The target is a thiol-disulfide isomerase/thioredoxin from Actinomycetes.

Target sequence: MSDTLVLTAADLGGPLGERATLVQFSTAFCQPCRAARRVLGEVGAMLDGVEYVEIDAESHLDLVRRLDVLRTPTVLVLDAEGRVATRADGPPTKPAVIAALGTVL

Starting minibinder: MSAEEFKEERRKIMEKVEKGNVSKEEKDELFNELQRMALKLLDEGKITKEFIEEQKKVVDAFREKYPNQ

Modelled complex:
């Protein structure tokens, strides 16, 4: 069964974080994506081995289809192997992102 | 759903925001619906990424004129 989604460095356009990767899917008209970018960037910068990657959904339609991204922001927390551990459809709070990271670190 | 239909929906949203009585939350939801339409039309091949970028310029200019509407 394909219940666990795995994203690769090729999917992200860059390396996975050594411990975790924070991924945001963003789009041209997404005002809340700006706040999500700030939160995710801040959290990623606080922790060693955590990468933040922002994916432009309009430029990655194959990935959007594969992950069924229906709105932005969509935020994923990946473990060290690129497995999707958590997903949020909508802008996350900083505490929620930190809690999600706690599940994979 | 076409490029012209997308532009018409954008104009309707902008008119609603410009006339007032739209909360920040309502404004964000209206543009989120427009974004969902853009992704659908793009995936269906009915608009291009270049078209979306042009529409973004119109929306950005609007937001600078009406930053707290």
């Amino acid at each position: 069964m394909s219940d666990t989604l795995v994203l690769t460095a090729a999917d992200l356009g860059g390396p996975l974080g050594e411990r975790a990767t924070l991924v945001q899917f963003s789009t041209a008209f997404c005002q809340p994506c700006r706040a999500a970018r700030r939160v995710l960037g801040e959290v990623g910068a606080m922790l060693d081995g955590v990468e933040y990657v922002e994916i432009d959904a309009e430029s990655h339609l194959d990935l959007v289809r594969r992950l069924d991204v229906l709105r932005t922001p969509t935020v994923l927390v990946l473990d060290a192997e690129g497995r999707v551990a958590t997903r949020a459809d909508g802008p996350p709070t900083k505490p929620a992102v930190i809690a999600a990271l706690g599940t994979v670190l | 759903m076409s490029a012209e239909e997308f532009k018409e929906e954008r104009r309707k949203i902008m008119e609603k925001v410009e006339k007032g009585n739209v909360s920040k939350e309502e404004k964000d939801e209206l543009f989120n619906e427009l974004q969902r339409m853009a992704l659908k039309l793009l995936d269906e091949g009915k608009i291009t990424k270049e078209f979306i970028e042009e529409q973004k310029k119109v929306v950005d200019a609007f937001r600078e004129k009406y930053p707290n509407q």

Every structure and binding outcome here is a computational prediction, not a measurement.

Problem: How does predicted binding shift, if at all, with the binder change A38L?

Solution: It shifts downward. A38, in the binder's second helix, only grazes target F29, and the mutant cannot be placed reliably on the target. Leucine may be too bulky for this spot.

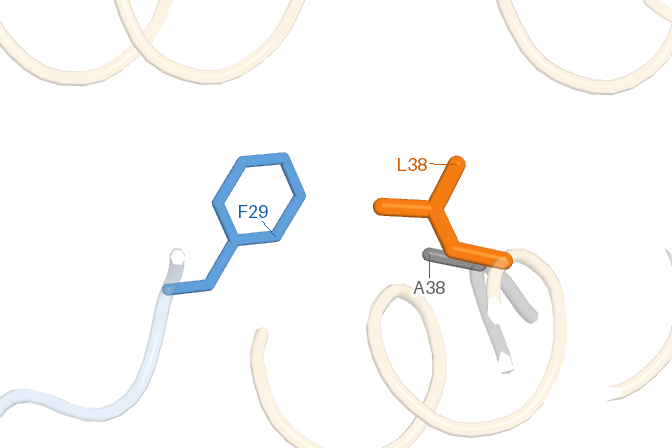
A38L beside target F29, with the old side chain in gray, the new one in orange and the target in blue. Each close-up shows one of several predicted models, with close polar atoms joined by dashes; the text follows the consensus of the predictions, so the two can differ.

Problem: After Q35K+R63E, is the binder expected to attach better than before?

Solution: No, less well. Binder Q35, in helix 2, hydrogen-bonds to target T27, E58 and the F29 backbone. Binder R63, in helix 3, bonds to that same backbone and to target Q31. The mutant has no dependable pose, and neither change can be blamed alone.

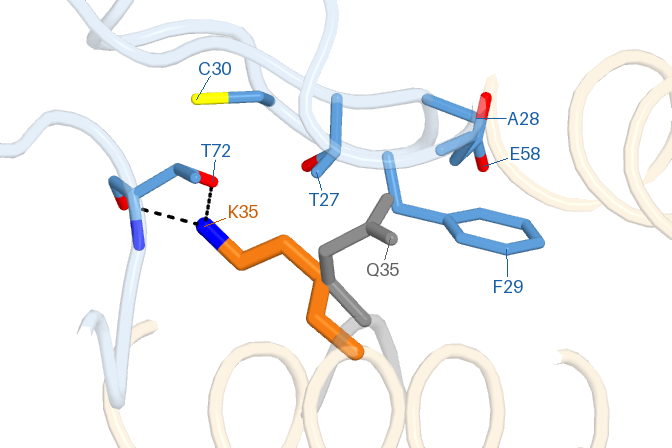
Q35K among target T27, F29, E58 and their neighbors.

Problem: With D60V, is modelled binding tightened or loosened?

Solution: Loosened, by the look of it. Binder D60, in helix 3, has no lasting contact with the target, yet with valine the binder's placement becomes uncertain. The contacts do not explain this.

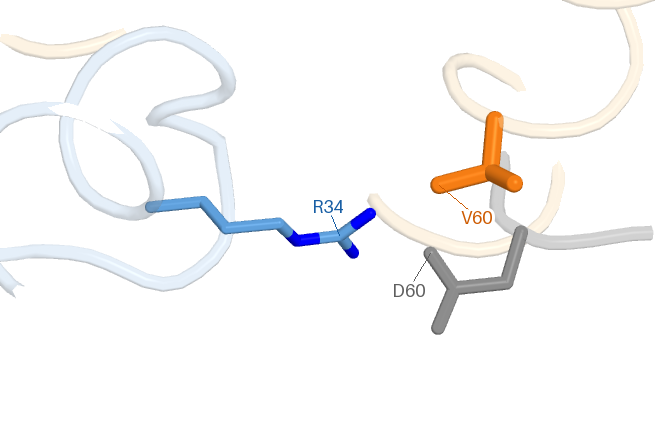
D60V with target R34.

Problem: Which way, if any, does L42I+V59I move predicted binding?

Solution: Downward. Binder L42, in helix 2, rests against target E58 and L61, while binder V59, in helix 3, meets target F29. The mutant finds no clear seat. Both changes stay hydrophobic, so shape probably matters at one or both positions.

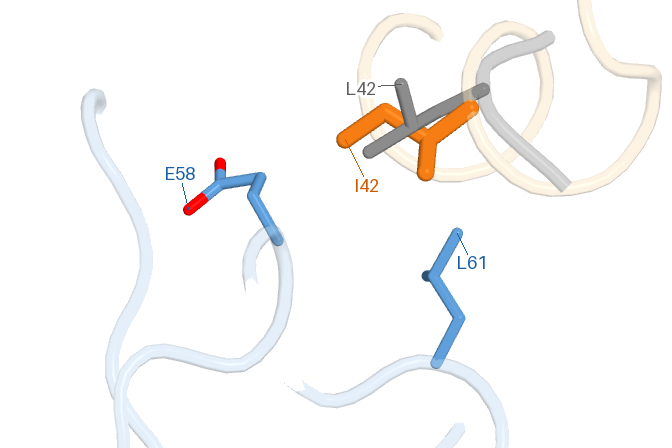
L42I overlaid on the earlier pose, beside target E58 and L61.

Problem: Does Q55I make the binder attach better in the model?

Solution: No, it attaches less well. Binder Q55, in helix 3, lies against target F29, and isoleucine leaves the complex poorly defined. Although a nonpolar group might suit an aromatic neighbor, branching near the backbone may fit worse than flexible glutamine.

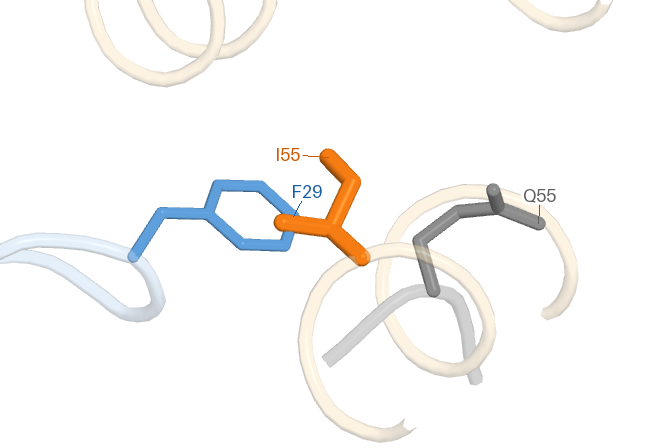
Q55I overlaid on the earlier pose, next to target F29.

Problem: Does R36Y+K49Y tighten or loosen computed binding?

Solution: It appears to loosen it. Binder R36, in helix 2, sits near the like charge of target R71. Binder K49, in helix 3, forms a salt bridge with target D56 and a hydrogen bond with target S59. The tyrosines remove both charges and yield no trustworthy pose. Any relief from repulsion seems outweighed, though the two effects cannot be separated.

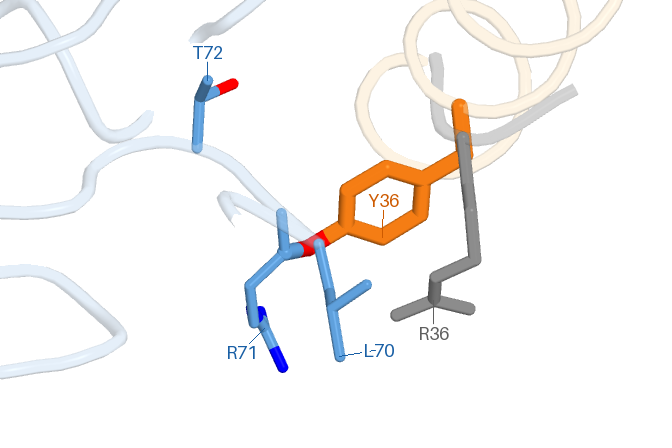
R36Y near target L70, R71 and T72.

Problem: How does predicted binding shift, if at all, with Q35N?

Solution: It shifts upward, and this mutant replaces the starting design as the running best. Asparagine gives up the hydrogen bond to target E58 but keeps those to target T27 and the F29 backbone, still nestling against both residues. Binder L34 now reaches target F29 too. The shorter amide plausibly lets helix 2 settle closer.

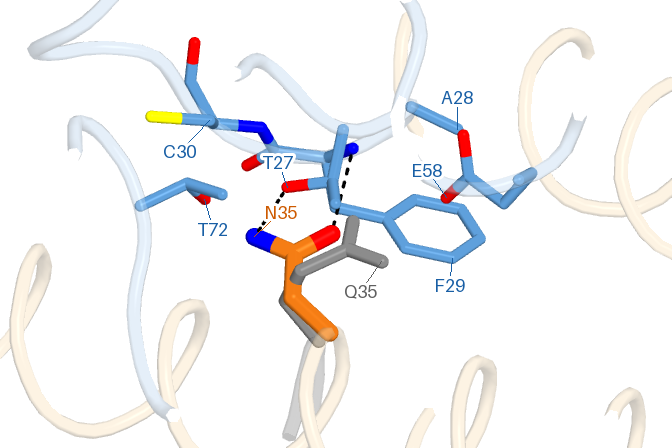
Q35N with target T27, F29, E58 and nearby residues.

Problem: After N21G, is the binder expected to attach better than the running best?

Solution: No, about as before, so the change is dropped. Neither asparagine nor glycine in this binder loop keeps hold of the target, which fits the neutral result.

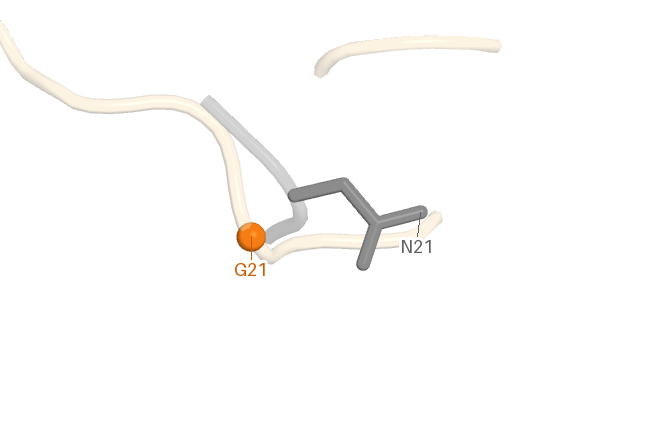
N21G, with no target residue close enough to draw.

Problem: With D43E+A61E, is modelled binding tightened or loosened?

Solution: Tightened greatly, and both changes join the running best. Binder D43, in helix 2, forms a salt bridge with target R65, whereas E43 here only brushes target L61. Binder position 61, in helix 3, has no stable contact either way. Elsewhere, binder F31 gains packing against target F29, and binder K49 loses its salt bridge to target D56. Glutamate favors helices more than aspartate does, which may help, but the contacts hardly explain so large a gain, and neither change can take sole credit.

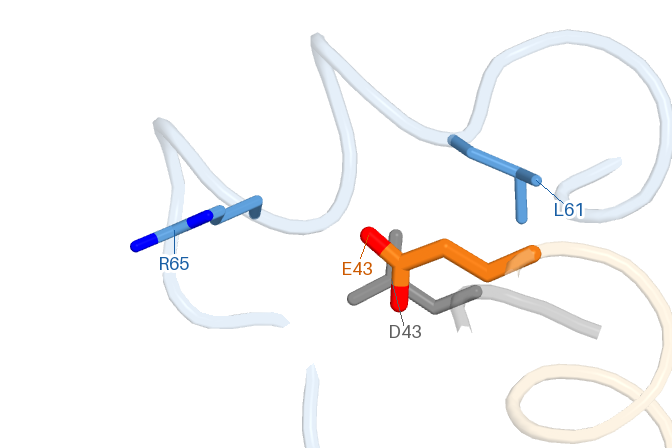
D43E beside target L61 and R65.

Problem: What shift, if any, does N32F bring to predicted binding?

Solution: A steep fall. Binder N32, in helix 2, leans on target R71 and hydrogen-bonds to the backbone of target T72. Phenylalanine cannot make that bond and may crowd the loop, and the mutant has no convincing placement.

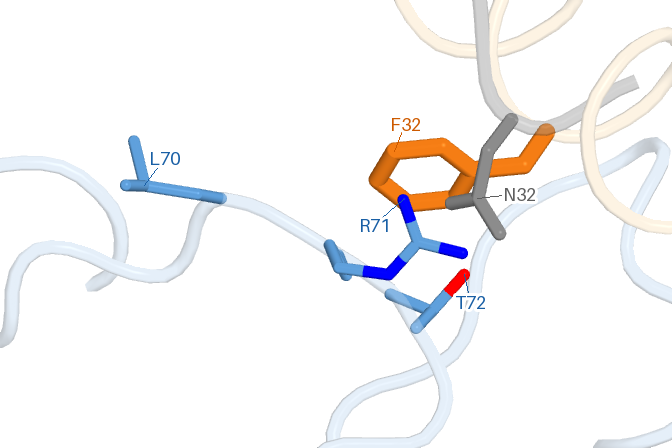
N32F overlaid on the earlier pose, with target L70, R71 and T72.

Problem: After R63F, does the binder attach better in the model?

Solution: Yes, and the change is carried forward. Arginine's hydrogen bonds to target Q31 and the F29 backbone give way to a ring lying across target F29, C30 and Q31, with a backbone hydrogen bond to Q31. Binder K27, Y66 and N68 also gain contacts with target Q31. This patch seems to reward a broad nonpolar surface.

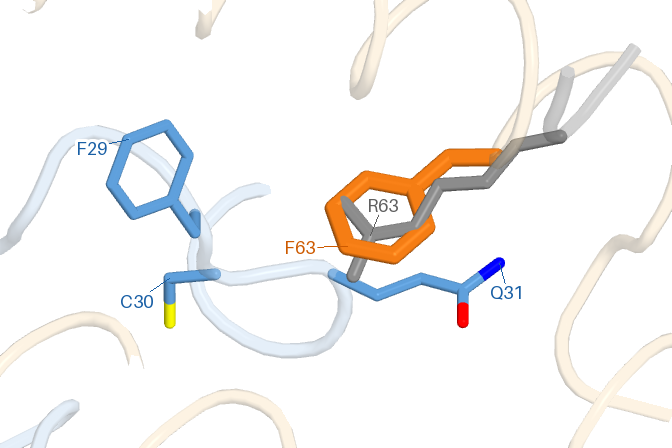
R63F with target F29, C30 and Q31.

Problem: Is computed binding tighter or looser with F51V?

Solution: Far looser. Binder F51, in helix 3, makes no sustained target contact, yet the mutant lacks a reliable pose. The interface offers no explanation, though the large ring may support the binder's own fold.

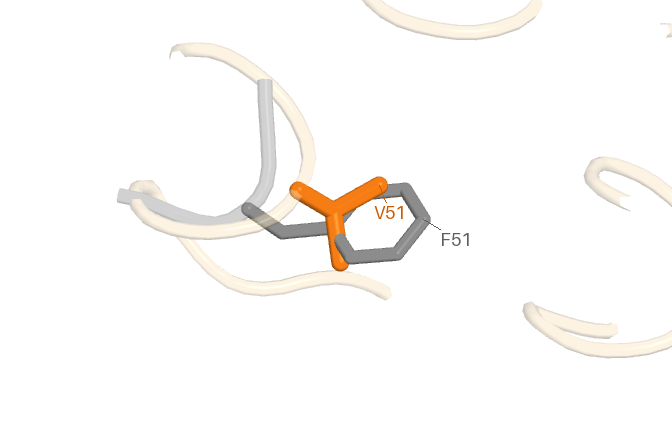
F51V overlaid on the earlier pose, with no target residue near enough to show.

Problem: How does predicted binding respond to N35W?

Solution: It drops sharply. The hydrogen bonds from binder N35 to target T27 and the F29 backbone vanish, and the binder adopts a different pose, with W35 against target P95, I98 and A99. Tryptophan is probably too large for the original site.

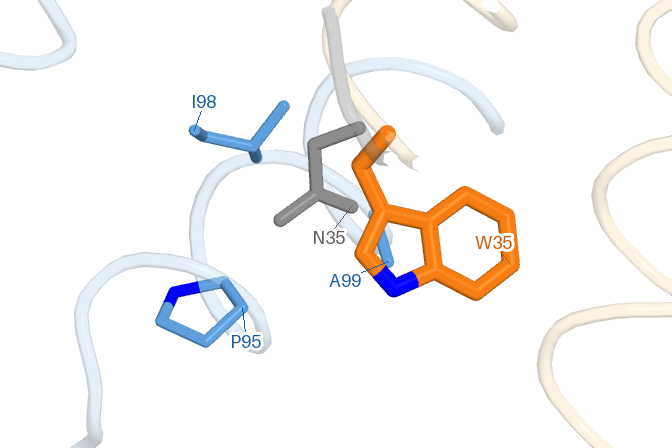
N35W with target P95, I98 and A99, the earlier binder overlaid on the mutant's pose.

Problem: With N35T, is the binder expected to attach better than before?

Solution: No, far less well. Threonine retains the hydrogen bond and packing with target T27 but loses both with target F29, and binder F63 slips off target C30. Binder position 35 seems to need an amide of just the right reach to bridge target T27 and F29.

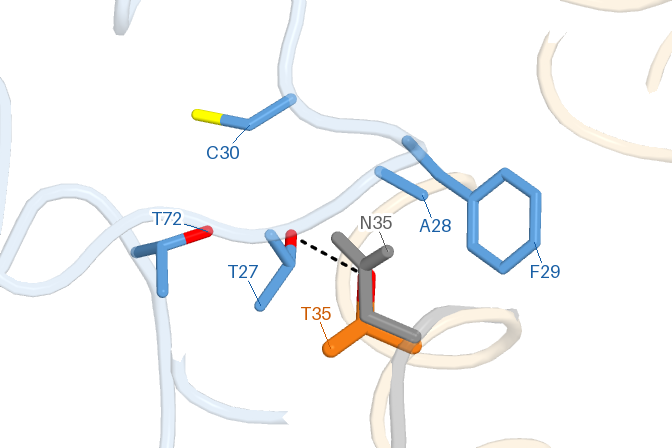
N35T among target T27, A28, F29, C30 and T72.

Problem: Does D28T tighten or loosen modelled binding?

Solution: Seemingly neither, and the running best stands. Binder D28, in helix 2, rests on target P32, which threonine only skims. That contact appears to contribute little.

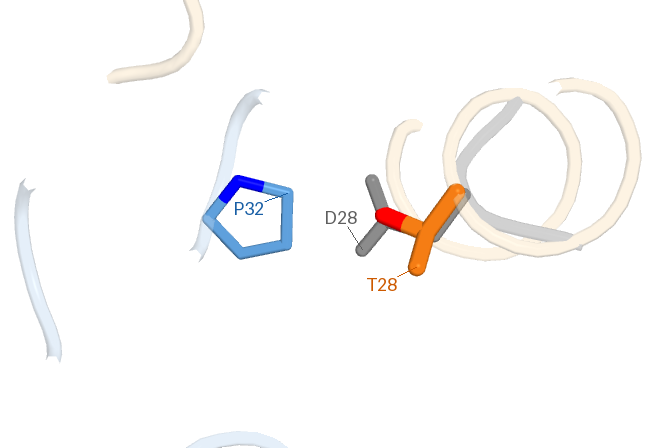
D28T next to target P32.

Problem: How does predicted binding shift, if at all, with L39Y?

Solution: It shifts far downward. Binder L39, in helix 2, fits against target A57, E58 and L61, of which tyrosine keeps only E58. Binder N35 gains a bond to the backbone of target A28, but binder N32 and R36 lose their hold on the target loop from L70 to T72. The larger ring may lever the helix away from that loop.

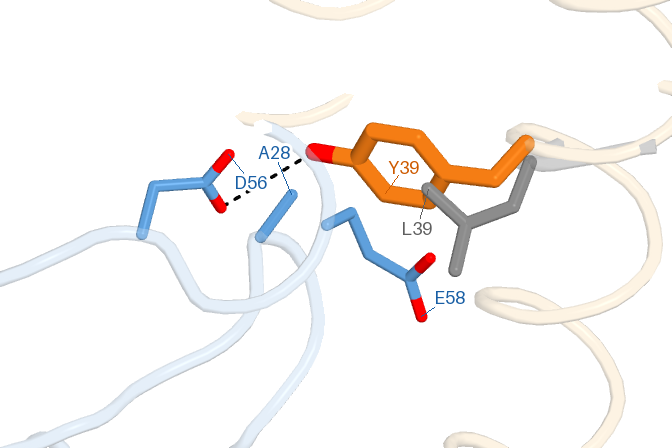
L39Y with target A28, D56 and E58, the earlier binder overlaid on the mutant's pose.

The best design overall carries Q35N+D43E+A61E+R63F. It is predicted to bind far better than the start, through a confidently modelled interface.

Final sequence: MSAEEFKEERRKIMEKVEKGNVSKEEKDELFNELNRMALKLLEEGKITKEFIEEQKKVVDEFFEKYPNQ

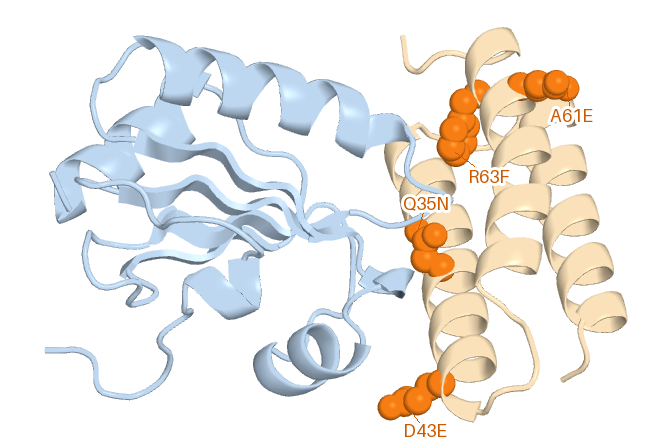
The whole final complex, with the target in pale blue, the binder in pale orange and the changed side chains as orange spheres.

The predictions favor a binder that surrounds target F29, here with binder F6, F31, L34, N35, Q55, V59 and F63. Of the side chains tried, they prefer a short amide at binder position 35, bonding to target T27 and the F29 backbone, and an aromatic ring at binder position 63, covering target F29 to Q31.

Around this center, they favor a small polar side chain at binder position 32 for the target T72 backbone, and leucine at binder position 39 for target A57, E58 and L61, with binder L42 alongside. The glutamates at binder positions 43 and 61 are supported only as a pair, and in the final model E43 does form a salt bridge with target R65.

The predictions disfavor extra bulk at binder positions 32, 35, 38 and 39, as well as threonine at 35, isoleucine at 55 and the pair L42I+V59I. They also warn against valine in place of binder F51 or D60, even though neither residue holds the target directly.